# Substitutions in an antibody Fv against a bacterial CPCC domain protein

The target was a bacterial cysteine-rich CPCC domain-containing protein, possibly a single domain of it: MPREPFVNVVRDDESGPHACPCCGFLTLGERGGYEICDVCFWEDDGQDEHDADQVRGGPNRGLSLTQARENYARIGAADPTDLKHVRPPNPAEYPPL

The starting antibody Fv had these heavy and light chains: VH: QVQLQQPGAELVKPGASVKLSCKASGYTFTDSFMNWVKQRPGQGLEWIGNIMVFIGLTNYNEKFKRKATLTVDTSSSTAYMQLSSLTSDDSAVYYCVRFDREEEYGYYWGQGTLVTVSA VL: DIVMTQAAPSVSVTPGESVSISCRSSKSLPEDDDGAFLYWFLQRPGQSPQLLIYRGSNRFSGVPDRFSGSGSGTAFTLRISRVEAEDVGVYYCLQNYQSPETFGAGTKLELK

Numbering is sequential along each chain. No laboratory measurements were made, so every structure and outcome here was computed.

The site centred on the target's helical stretch from Y72 to I75. Target R74 was surrounded by heavy-chain F33, W47, N50 and N59 and light-chain N96, Y97 and E101. To one side, heavy-chain CDR-H2 reached target F25 and P89. To the other, light-chain CDR-L1 lay against target P80, T81 and K84. The starting design was the first running best.

Mutant 1 was heavy-chain L57→I + Y105→W. L57 had rested on target Y72 and A73, while Y105 had only grazed target L83 and K84. The predicted annotation was a worse binder. W105 packed against L83, but I57 kept only A73. Isoleucine branches closer to the backbone than leucine, which may have cost it the Y72 contact, though either substitution could have caused the decline.

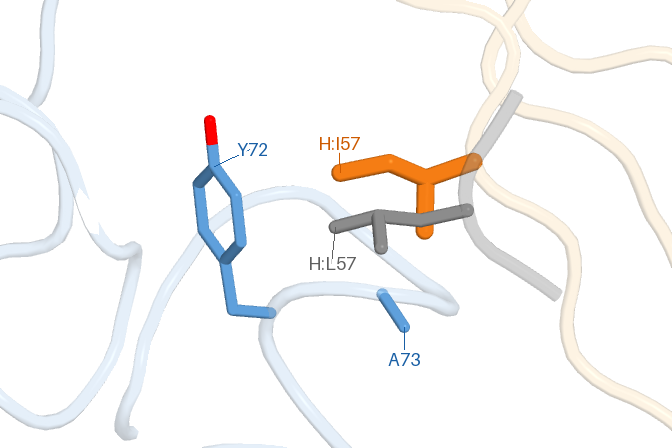
Heavy-chain L57→I is shown beside target Y72 and A73, with the old side chain gray, the new one orange and target residues blue. Throughout, dashed lines are the polar contacts of just the one model drawn; a bond that most other predictions lack is treated as absent in the text.

Mutant 2 was heavy-chain I55→F + light-chain E101→L. I55 had touched target F25, and E101 had formed a salt bridge with target R74. The pair was predicted to be affinity-neutral. F55 spread across target G24, F25, P95 and L97. L101 still touched R74 but could not pair with its charge, and heavy-chain W47 and N50 lost a contact and a hydrogen bond there, respectively. Gains at the edge may have offset losses at the centre.

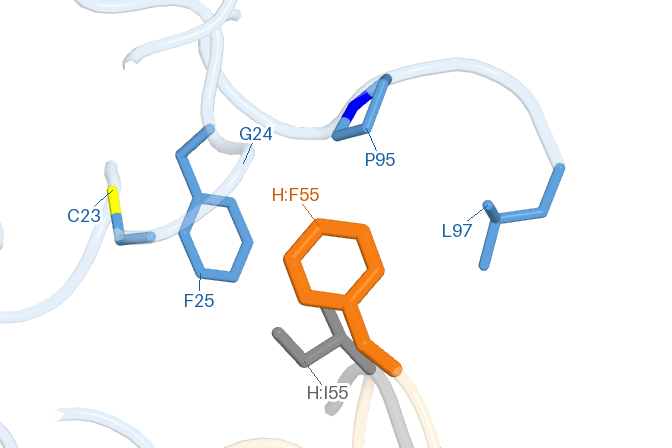
Heavy-chain I55→F is shown near target G24, F25, P95 and L97, with the old binder laid onto the new pose.

Mutant 3 was heavy-chain R101→I + light-chain Y97→R. R101 had hydrogen-bonded to the target G76 backbone and packed against target L83. Y97 had lain on target P80, its backbone bonded to target R74. Modelled binding showed a large loss relative to the running best. R97 kept both contacts and added a salt bridge to target D79, whereas I101 merely brushed target I75. Losing the long heavy-chain arginine was a plausible cause, although it was never tested separately.

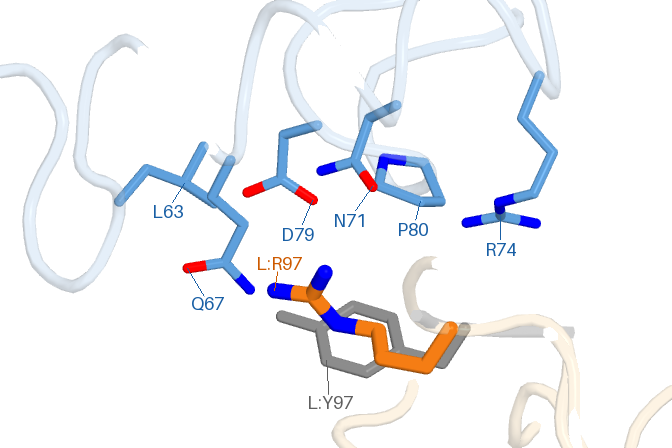
Light-chain Y97→R is shown with target residues including R74, D79 and P80.

Mutant 4 was light-chain D32→Y. The aspartate had sat at the fringe of target P80 and T81. This was annotated as probably a worse binder. The tyrosine only skimmed T81, so the contacts did not explain the decline.

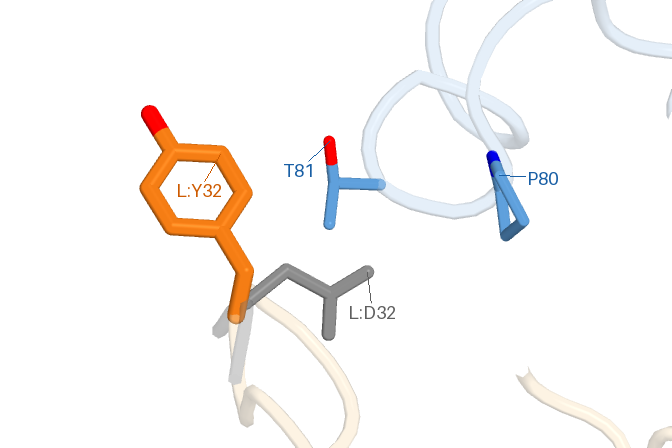
Light-chain D32→Y is shown beside target P80 and T81.

Mutant 5 was light-chain F37→M. The phenylalanine had covered target P80 and T81. Its computed annotation was affinity-neutral. Methionine covered the same two residues, suggesting that a sizeable nonpolar side chain could serve here without an aromatic ring.

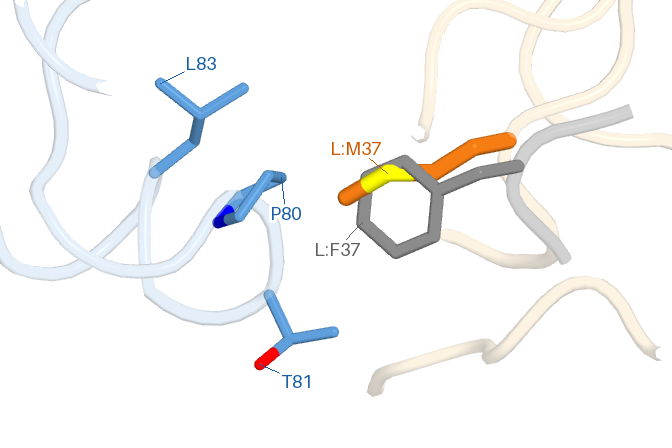
Light-chain F37→M is shown with target P80, T81 and L83.

Mutant 6 was heavy-chain I55→E, again replacing the residue against target F25. Predicted binding was at parity with the running best. Glutamate touched F25 and target Y72 and hydrogen-bonded to the latter. The bond may only have repaid the cost of drawing a charge partly out of water.

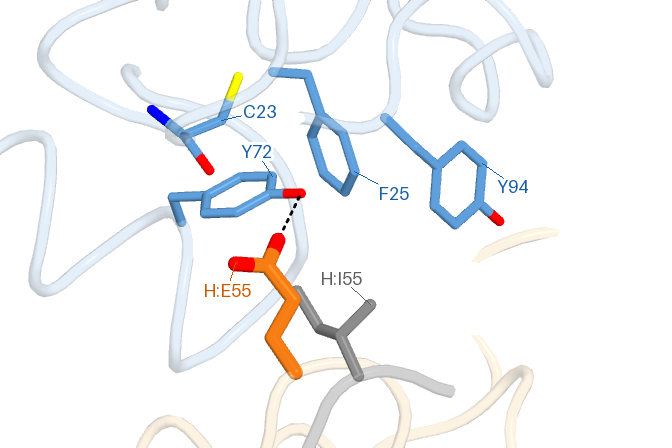
Heavy-chain I55→E is shown with target C23, F25, Y72 and Y94.

Mutant 7 was heavy-chain N59→S. The asparagine had hydrogen-bonded to the target E70 backbone and leaned on target R74. The prediction was a better binder, and it became the running best. Serine gave up the bond but packed against both target A73 and R74. A smaller side chain probably fitted more comfortably against the helix.

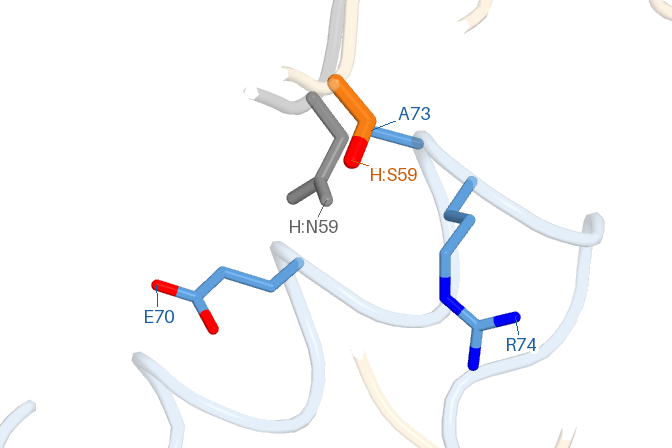
Heavy-chain N59→S is shown beside target E70, A73 and R74.

Mutant 8 was light-chain D32→P + N96→K. D32 had scarcely reached target P80 and T81, and the N96 backbone had bonded to target R74. The pair was predicted to be affinity-reducing. P32 packed on T81 and K96 kept the backbone bond, but the pose shifted, and heavy-chain N50 switched its hydrogen bond from the backbone of R74 to that of target A73. Either a stiffened loop or a positive charge near R74 could have been responsible.

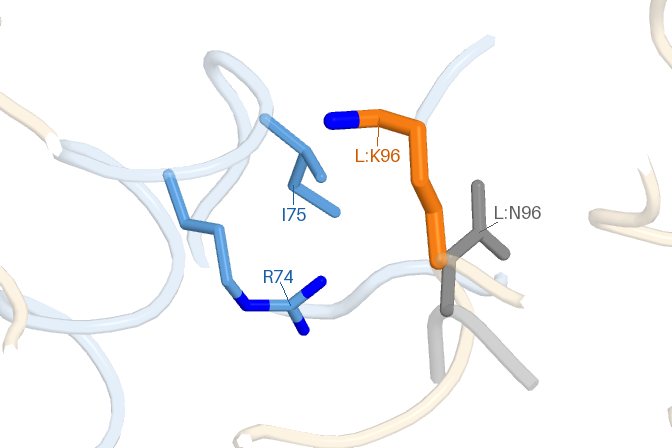
Light-chain N96→K is shown with target R74 and I75.

Mutant 9 was light-chain F37→S, replacing the ring over target P80 and T81. Computed binding fell below the running best. Serine hardly reached P80, and light-chain P30 also left T81. Together with the tolerated methionine, this suggested that the patch needed nonpolar bulk.

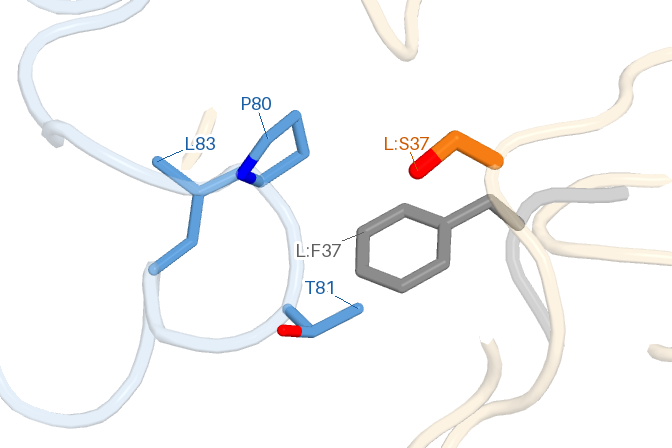
Light-chain F37→S is shown with target P80, T81 and L83.

Mutant 10 was heavy-chain D31→I + light-chain S99→G. D31 had made no steady target contact, and S99 had just brushed target R74. Annotated as probably a better binder, this became the running best, with S59 retained. I31 packed against target P88, while G99 remained marginal and heavy-chain F54 left target P89. Placing a hydrophobic side chain on a proline ring was a likely benefit, but glycine could also have helped by easing its loop.

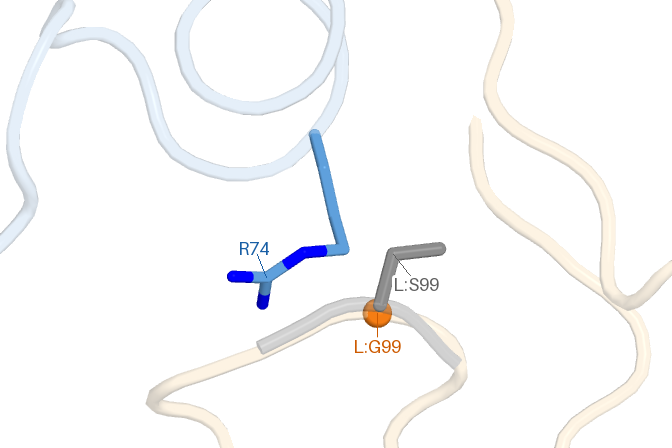
Light-chain S99→G is shown beside target R74.

Mutant 11 was heavy-chain F33→Y + I55→L. In the running best, F33 lay against target R74, I75 and G76, and I55 against target F25 and P89. The modelled annotation was affinity-reducing. Y33 hydrogen-bonded to the G76 backbone, L55 traded P89 for target Y72, and heavy-chain M52 lost target A73. The new bond apparently did not make up for the rearranged packing, but this pair could not show which substitution mattered.

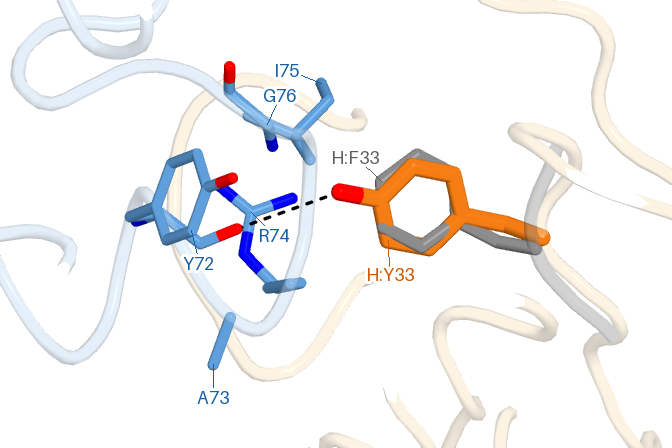
Heavy-chain F33→Y is shown with target Y72 through G76.

Mutant 12 was heavy-chain F33→W, enlarging the ring against target R74, I75 and G76. Predicted binding stayed level with the running best. Tryptophan kept all three contacts and added hydrogen bonds to the backbones of target A73 and R74. There seemed to be room for a larger ring, though the extra bonds brought no clear advantage.

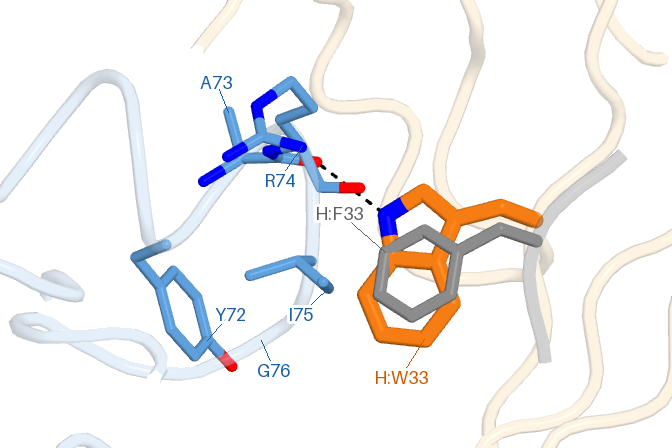
Heavy-chain F33→W is shown with target Y72 through G76.

Mutant 13 was heavy-chain F33→Y alone, at the same contact with target R74, I75 and G76. It was predicted to be a worse binder, so tyrosine by itself was enough to cause a decline. Y33 bonded to the backbones of target Y72 and G76, but heavy-chain M52 lost target A73, F99 lost I75, and R101 lost its G76 bond. Since tryptophan was tolerated, the likely problem was the placement of the hydroxyl rather than size.

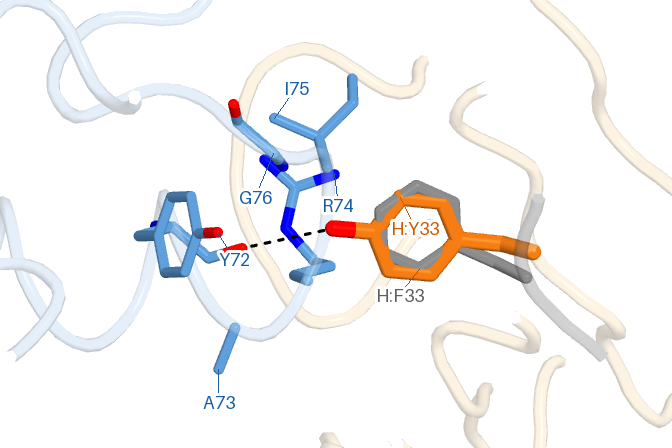
Heavy-chain F33→Y, as a single substitution, is shown with target Y72 through G76.

Mutant 14 was heavy-chain I31→T + light-chain E101→Y. I31 had packed against target P88, and E101 had paired with the charge of target R74. The expected effect was reduced affinity. T31 made no steady contact. Y101 touched R74 and bonded to its backbone, but the salt bridge and the light-chain N96 bond to R74 disappeared. Because mutant 2 had lost that salt bridge without a net decline, the missing P88 contact or the bulky tyrosine may have mattered more.

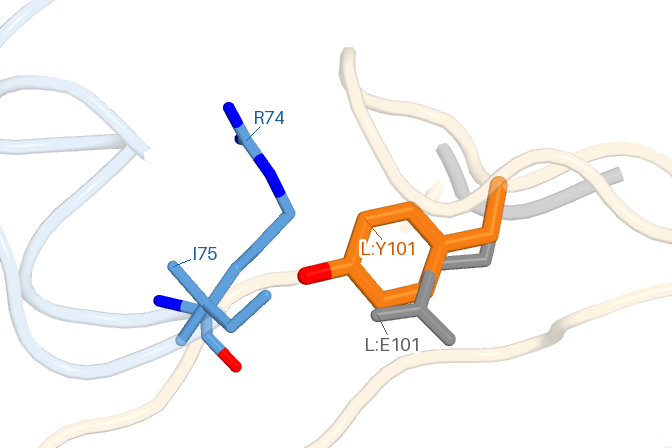
Light-chain E101→Y is shown with target R74 and I75.

Mutant 15 was heavy-chain M52→N + F99→W. M52 had rested on target Y72 and A73, and F99 on target I75. Modelled binding showed a gain, making this the running best. N52 had no steady contact, but W99 spanned target I75 and L83. Heavy-chain F29 reached target P88, and I31 extended to target V86 and R87. Heavy-chain R101 lost its G76 bond and now bonded to the backbones of L83 and V86. Broader packing probably helped, although the two substitutions were not separated.

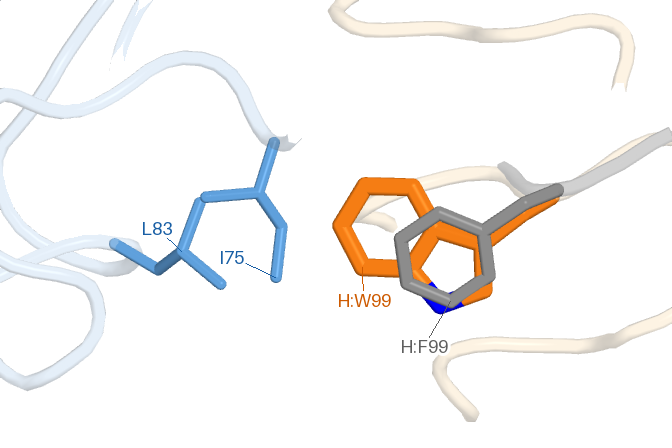
Heavy-chain F99→W is shown with target I75 and L83.

Mutant 15 was the best design overall, with a confidently modelled interface and a large predicted improvement over the start. It carried heavy-chain D31→I + M52→N + N59→S + F99→W and light-chain S99→G: VH: QVQLQQPGAELVKPGASVKLSCKASGYTFTISFMNWVKQRPGQGLEWIGNINVFIGLTSYNEKFKRKATLTVDTSSSTAYMQLSSLTSDDSAVYYCVRWDREEEYGYYWGQGTLVTVSA VL: DIVMTQAAPSVSVTPGESVSISCRSSKSLPEDDDGAFLYWFLQRPGQSPQLLIYRGSNRFSGVPDRFSGSGSGTAFTLRISRVEAEDVGVYYCLQNYQGPETFGAGTKLELK

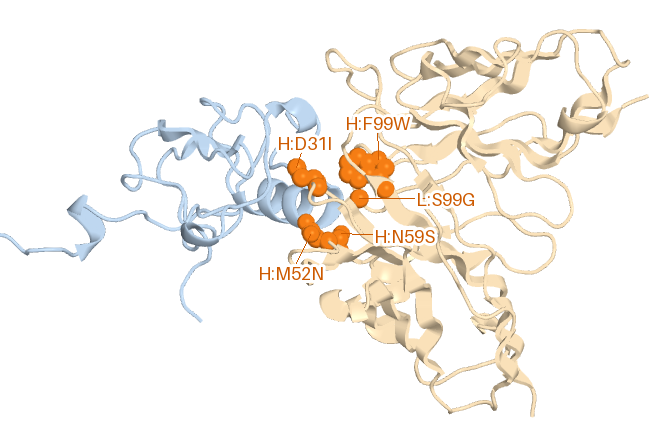
The final complex is shown with the target pale blue, the binder pale orange and side chains that differ from the start as orange spheres.

For this target, the predictions favored keeping R74 enclosed. That meant packing from heavy-chain F33 and W47, a hydrogen bond from heavy-chain N50, a small serine at heavy-chain 59, and backbone bonds from light-chain N96 and Y97. Light-chain E101 supplied a salt bridge, though it was not shown to be essential.

Around that centre, the predictions favored nonpolar coverage: phenylalanine or tryptophan at heavy-chain 33, and phenylalanine or methionine at light-chain 37 over target P80 and T81. On evidence from paired substitutions only, they also favored heavy-chain I31 on target V86 to P88, W99 across I75 and L83, and retention of L57 and R101. Heavy-chain 55 appeared permissive. The choices to avoid were tyrosine at heavy-chain 33 or light-chain 32 and serine at light-chain 37. An added hydrogen bond or salt bridge was not, by itself, a reliable sign of better predicted binding.